Client: The target is a zinc-binding dehydrogenase from Streptomyces.

Target sequence: MKSGETVVMDGAAGGVGSVAVQIARHLGATVIGTASERNHEYLRSLGAEPVTYGEGFVERVRAVAKKGVDAAFDAAGKGSLSALV

Starting nanobody, numbered sequentially along the chain: QVQLVESGGGLVRTGGSLRLSCAASGSISSNSLMKWYRQAPGLQREWIATIDSDGGALYASSVEGRFTGSRENEETVYLYLNNLEPEDTAVYYCEVFDLDLEEGYWGQGTQVTVSS

The predicted pose of the binder on its target:
Amino acid sequence: MKSGETVVMDGAAGGVGSVAVQIARHLGATVIGTASERNHEYLRSLGAEPVTYGEGFVERVRAVAKKGVDAAFDAAGKGSLSALV
Amino acid sequence: QVQLVESGGGLVRTGGSLRLSCAASGSISSNSLMKWYRQAPGLQREWIATIDSDGGALYASSVEGRFTGSRENEETVYLYLNNLEPEDTAVYYCEVFDLDLEEGYWGQGTQVTVSS
């Protein structure tokens, strides 16, 4: 993962997901975190831009990711953290 | 528990095309993302596409413009691979990511080999 890249973190508000967001932000990535609306303020507090699931998800991601998406991670699994480094 | 089966891989020449499919053998939550990854020998698994429940698709920059993902129905997605290059040689995996459980379910993969 490189500084300036845009990444999508699926399941970003969970325990693994919140750590993954912080690692990606430390590495200089722009992070889009997918989560239920109730978790959006939490994700913003971590430096991520929240996006809700469901119909229109891809369009909502594109609206935030002006330069496109460089990578996406399944932020609920343990393997997601190793892929960031 | 949902089981996924990828198919459609094979050997093709540079510049060729393939259609991969991912079929679920059970109920998929309507609140799920269908994703494609690939893994070349000696490399880490790479995300290549996400297809949401209404058929919208995101692509990694490495494949955008060449690969197209589509959802046939609630159980089946396709990945169209066009203008294939030897660098596209990999095992291609499908994942269903259940957004309610926040868990991913993976298939066994299908091999794509692109000869020069």

Consultant: Every structure and every shift in binding here is a prediction, not a measurement.

Client: The first candidate combines D54S and A57V. Binder Asp54 lies against target Glu55 and hydrogen-bonds to the Gly56 backbone, while binder Ala57 bonds through its backbone to target Arg62. Is binding diminished?

Consultant: No, predicted binding is greatly enhanced, and this becomes the parent. Ser54 only grazes target Glu55 and Gly56, and Val57 grazes target Val58. Removing a negative charge beside Glu55 plausibly relieves repulsion, though neither change is tested alone.

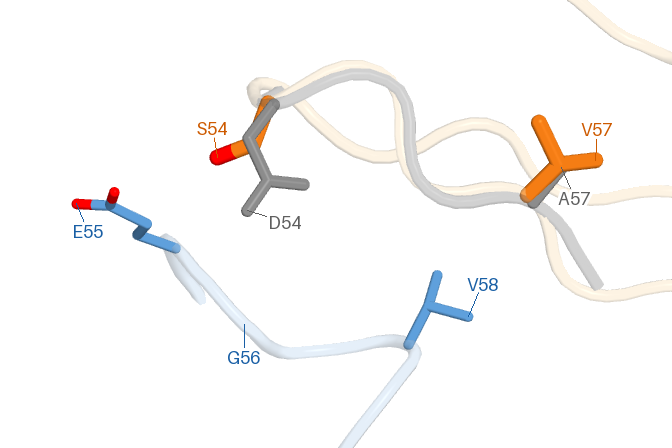
D54S and A57V near target Glu55, Gly56 and Val58, with old side chains gray, new ones orange and target residues blue. Here and below, any dashes link polar atoms that lie close in one sampled model; the discussion ignores those that don't recur across predictions.

Client: Binder Phe97 rests against target Asp10 and Asp74, and binder Leu99 against target Tyr53. Is F97L with L99R an upgrade over the parent?

Consultant: No, it's a predicted downgrade. Both new residues keep those partners, but binder Lys35 loses a salt bridge to target Asp74. Leucine may fill the space less well than a ring, or arginine may be awkward beside Tyr53.

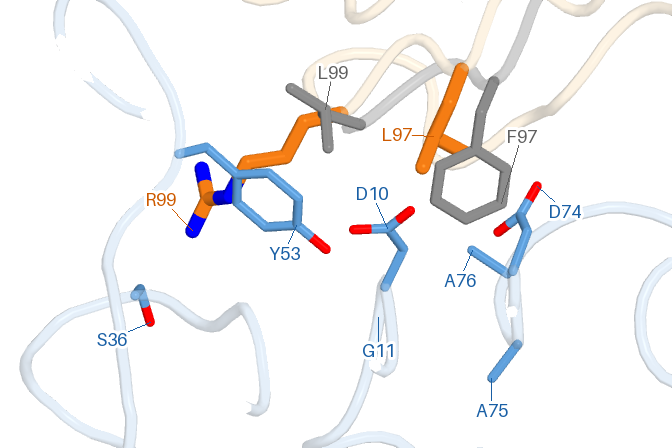
F97L and L99R near target Asp10, Tyr53 and Asp74.

Client: Binder Asp52 sits against target Phe57 and Val58, hydrogen-bonding to the latter's backbone, and binder Gly56 brushes that same valine. Would D52M with G56Y make binding worse or better?

Consultant: Far worse, by prediction. No reliable bound arrangement emerges, so the new contacts are unknown. Methionine probably cannot replace the aspartate's hydrogen bond, and tyrosine may crowd the CDR2 turn.

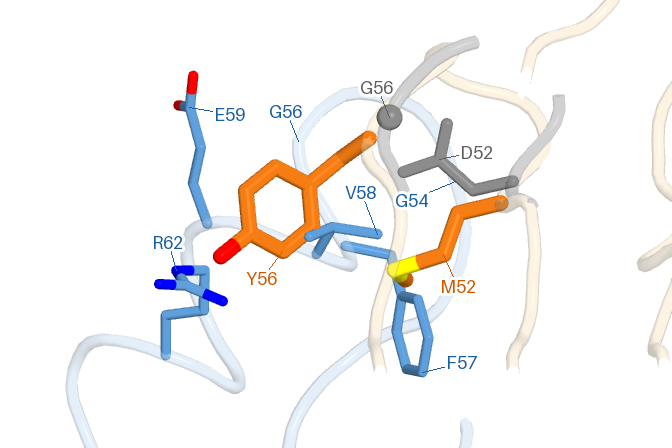
D52M and G56Y laid onto the parent's pose, near target Phe57 and Val58.

Client: Binder Leu58 nestles among target Val58, Val61 and Val69, while binder Gly56 just reaches the first of them. How does G56I with L58N alter recognition?

Consultant: Predicted recognition worsens sharply, with no dependable placement of the binder. Polar asparagine seems ill suited to a patch of valines, and isoleucine may restrict a turn that needs glycine's flexibility.

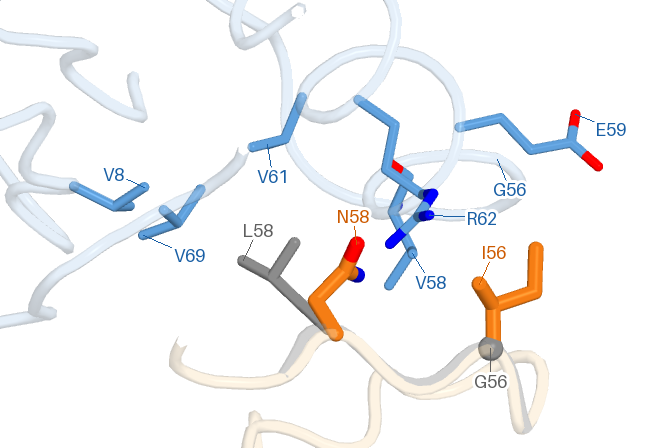
G56I and L58N laid onto the parent's pose, near target Val58, Val61 and Val69.

Client: In CDR1, binder Leu33 contacts target Asp10 and Phe57. Does L33T weaken or strengthen the grip?

Consultant: It greatly weakens the predicted grip, leaving the docking uncertain. Threonine is shorter and more polar, so it probably cannot cover the target's Phe57 ring as leucine does.

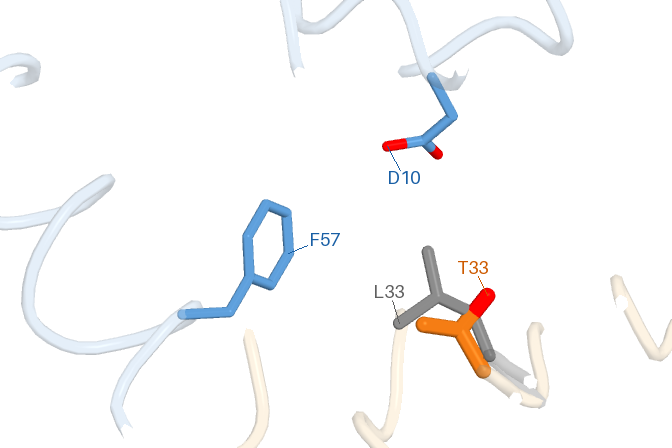
L33T laid onto the parent's pose, near target Asp10 and Phe57.

Client: In CDR3, binder Glu102 only skims target Gly11, Tyr53 and Ala76. Is binding diminished in the E102V candidate?

Consultant: Yes, predicted binding is severely diminished. Val102 has no lasting contact, and the binder shifts toward target Ala83, Leu84 and Val85. Binder Leu33 leaves target Phe57, and binder Lys35 loses its salt bridges to target Asp10 and Asp74. The glutamate's light contacts don't explain so large an effect.

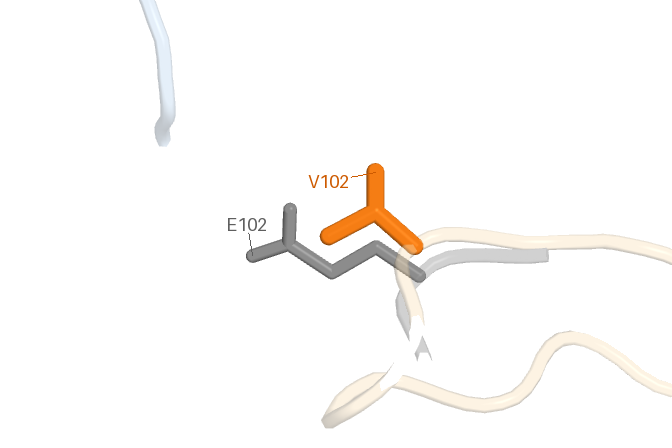
E102V, with the parent laid onto the candidate's pose and no target residue close enough to draw.

Client: Binder Asp52 holds target Phe57 and Val58, while binder Ser54 grazes target Glu55 and Gly56. Is D52I with S54I an upgrade?

Consultant: No, it's a large predicted downgrade, without a trustworthy pose. Isoleucine side chains cannot hydrogen-bond, so they may cover this stretch of target backbone while leaving its polar groups unsatisfied.

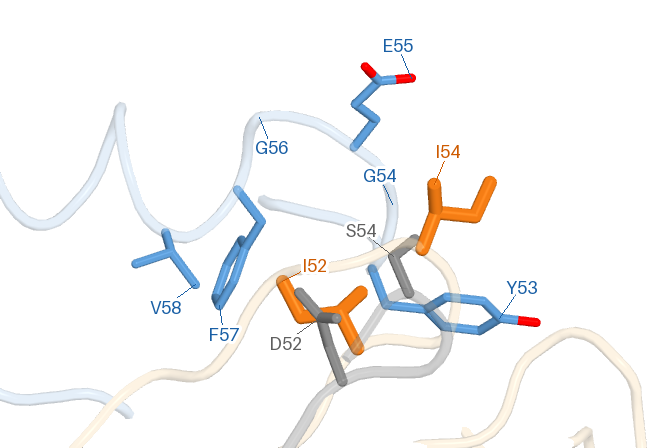
D52I and S54I near target Glu55, Gly56, Phe57 and Val58.

Client: Binder Met34 has no stable target contact, and binder Glu102 skims target Gly11, Tyr53 and Ala76. Would M34R with E102V make binding worse or better?

Consultant: Much worse, in the prediction. Neither new residue engages the target, and the binder slides toward target Ala83 and Leu84, again losing its Leu33 contact with target Phe57 and its Lys35 salt bridges. This resembles E102V alone, so M34R apparently offers no rescue.

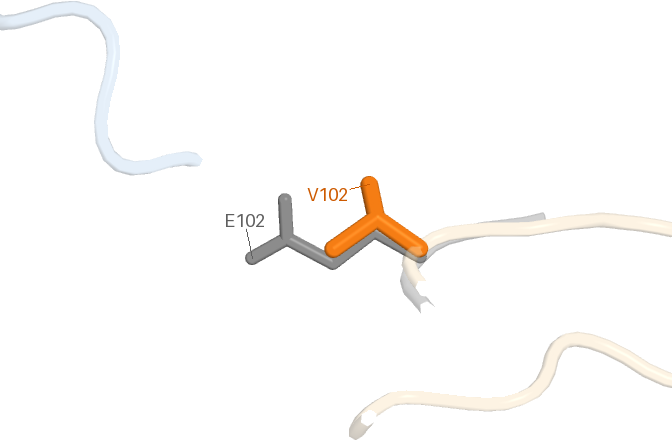
E102V, with the parent laid onto this candidate's pose and no target residue within drawing range.

Client: Binder Lys35 forms salt bridges with target Asp10 and Asp74, and binder Phe97 lies against both. How does K35P with F97L alter recognition?

Consultant: Modelled recognition worsens greatly. Leu97 still meets both aspartates, but Pro35 makes no steady contact, and binder Trp47 loses target Asp70. Proline removes the complementary charge and may distort the strand, although its share of the loss isn't isolated.

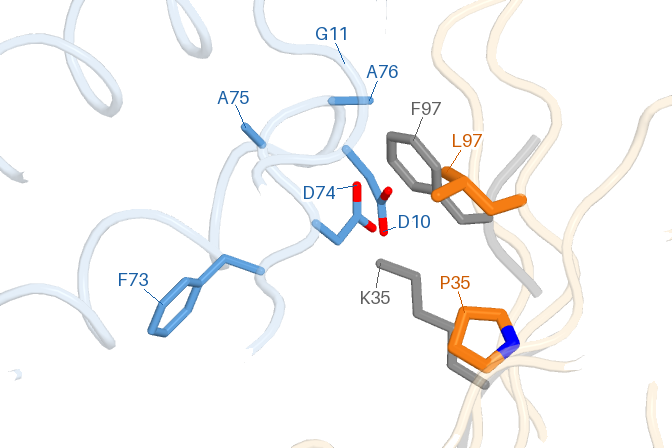
K35P and F97L near target Asp10, Phe73 and Asp74.

Client: Binder Val57 brushes target Val58, and binder Leu58 fits against target Val58, Val61 and Val69. Does V57Y with L58I weaken or strengthen the grip?

Consultant: It is expected to weaken it severely, and no convincing complex emerges. Isoleucine remains hydrophobic, so the valine patch may need leucine's particular shape. Alternatively, the bulky tyrosine may not fit.

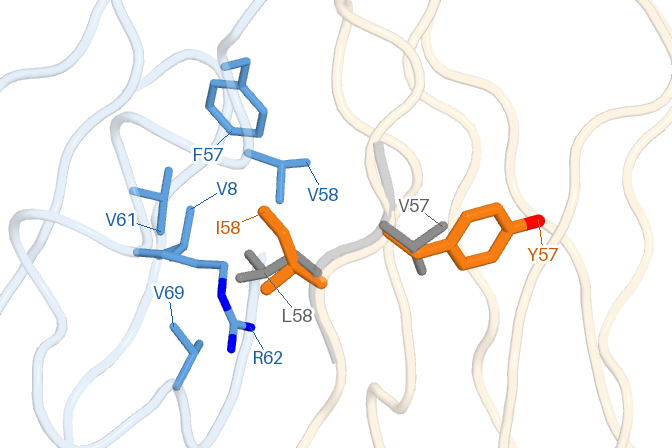
V57Y and L58I laid onto the parent's pose, near target Val58, Val61, Arg62 and Val69.

Client: Binder Phe97 presses against target Asp10 and Asp74. Is binding diminished with F97Y?

Consultant: Yes, computed binding is diminished. Tyr97 keeps both partners, but binder Asp52 no longer rests against target Phe57. The added hydroxyl may be hard to accommodate, nudging the binder enough to loosen CDR2.

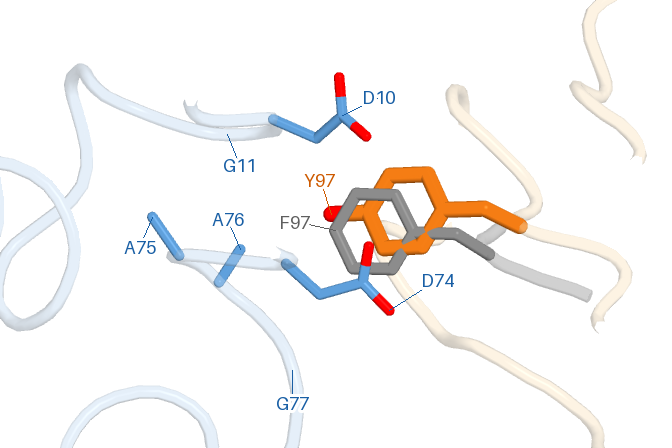
F97Y near target Asp10, Gly11, Asp74 and Ala76.

Client: Binder Asp52 contacts target Phe57 and bonds to the Val58 backbone. Is D52N an upgrade over the parent?

Consultant: No, it's a steep predicted downgrade. Asn52 bonds to the backbone of target Gly54 instead, and the pose shifts. Binder Leu33 loses target Phe57, binder Leu58 loses target Val58, and binder Ser61 loses its hydrogen bond to target Val69. Asparagine is nearly the same size, which suggests that the carboxylate itself matters, probably as an acceptor for backbone NH groups.

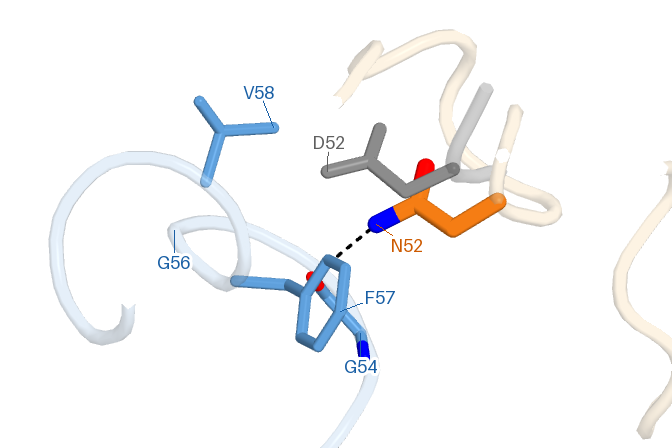
D52N near target Gly54, Gly56, Phe57 and Val58.

Client: Binder Glu95 sits near the like-charged target Asp74, and binder Asp52 meets target Phe57 and Val58. Would D52R with E95W make binding worse or better?

Consultant: Far worse is the prediction, with no settled pose. Arginine reverses the charge and probably forfeits the backbone bond, while tryptophan adds considerable bulk. Whether removing the charge at 95 could help by itself remains open.

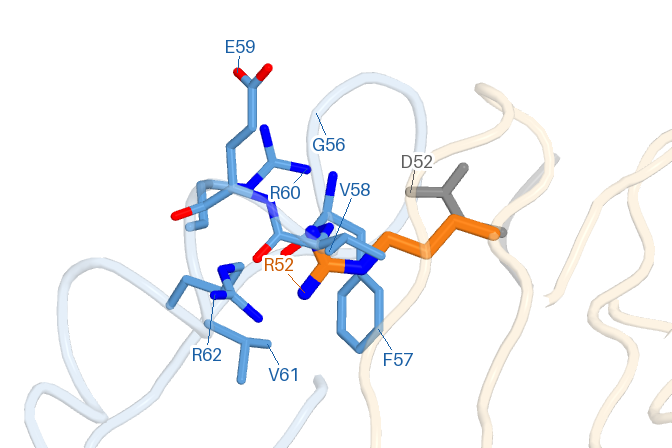
D52R laid onto the parent's pose, near target Phe57, Val58 and Arg62.

Client: In CDR3, binder Leu99 leans on target Tyr53. How does L99G alter recognition?

Consultant: Predicted recognition improves, and this becomes the parent, retaining D54S and A57V. Gly99 hardly reaches Tyr53, but binder Ser54 gains a bond to the target Gly56 backbone. Binder Glu95 now rests against target Asp74, and binder Phe97 against target Gly11, although binder Lys35 loses its Asp74 bridge. A smaller, more flexible residue may let the loop settle closer.

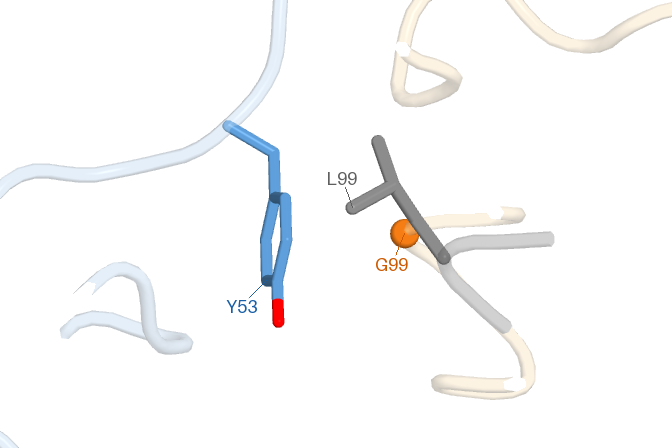
L99G beside target Tyr53.

Client: Binder Leu33 lies on target Phe57, and binder Gly56 grazes target Val58. Does L33I with G56F weaken or strengthen the new parent's grip?

Consultant: It weakens the modelled grip. Ile33 keeps target Phe57, and Phe56 settles against target Val58, but binder Ser54 loses its bond to target Gly56. The extra hydrophobic contact may come at the cost of the turn's shape, though isoleucine could also contribute.

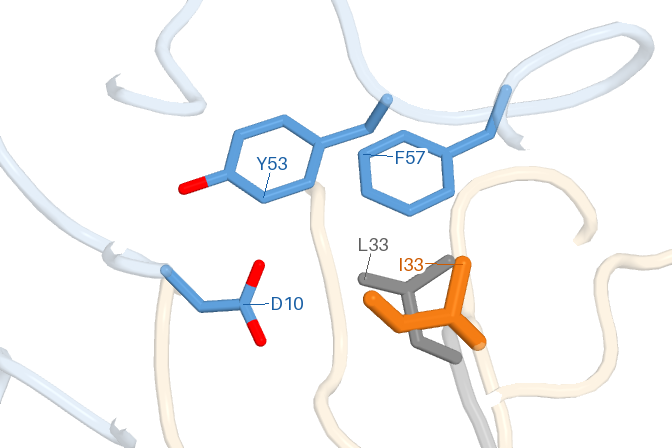
L33I near target Asp10, Tyr53 and Phe57.

Client: In this parent, binder Glu102 lies against target Tyr53 and hydrogen-bonds to it. Is binding diminished with E102V here?

Consultant: Yes, predicted binding falls sharply, and the binder has no reliable placement. Valine cannot supply that hydrogen bond. Since it also fares badly in the earlier parent, which lacks the bond, glutamate may additionally help organise CDR3.

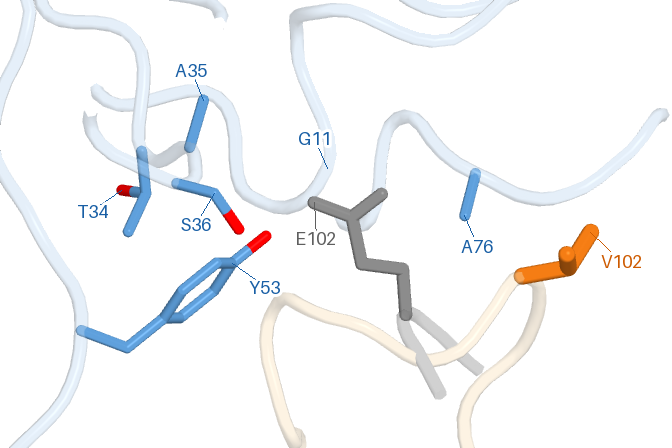
E102V laid onto the parent's pose, near target Gly11, Tyr53 and Ala76.

Client: Which design comes out best overall?

Consultant: The one carrying D54S, A57V and L99G. Its predicted binding is far better than the starting nanobody's, and its interface is modelled with confidence.

Final sequence: QVQLVESGGGLVRTGGSLRLSCAASGSISSNSLMKWYRQAPGLQREWIATIDSSGGVLYASSVEGRFTGSRENEETVYLYLNNLEPEDTAVYYCEVFDGDLEEGYWGQGTQVTVSS

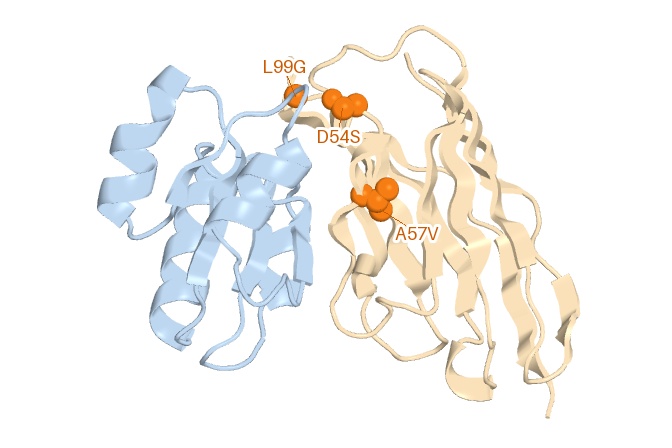
The whole final complex, with the target pale blue, the binder pale orange and the changes D54S, A57V and L99G as orange spheres.

Client: What does this target want from a binder?

Consultant: The predictions favor well-fitted hydrophobic side chains: binder Leu33 on target Phe57, binder Leu58 among the target's valines, and binder Phe97 against target Asp10, Gly11, Tyr53, Asp74 and Ala76. Framework Trp47 covers target Val69 through Ala72, though no candidate changes it.

They also favor specific polar partners: binder Asp52 for the backbone of target Phe57 and Val58, binder Lys35 for target Asp10, and binder Glu102 for target Tyr53. Elsewhere on the binder, they prefer glycine at 99 and a small neutral serine at 54, paired with valine at 57.

They argue against replacing binder Asp52 or Phe97 even with close relatives, and against threonine at 33 or valine at 102. Bulk at binder position 56 and replacements for Lys35 or Leu58 also look unfavorable, although that evidence comes only from paired changes.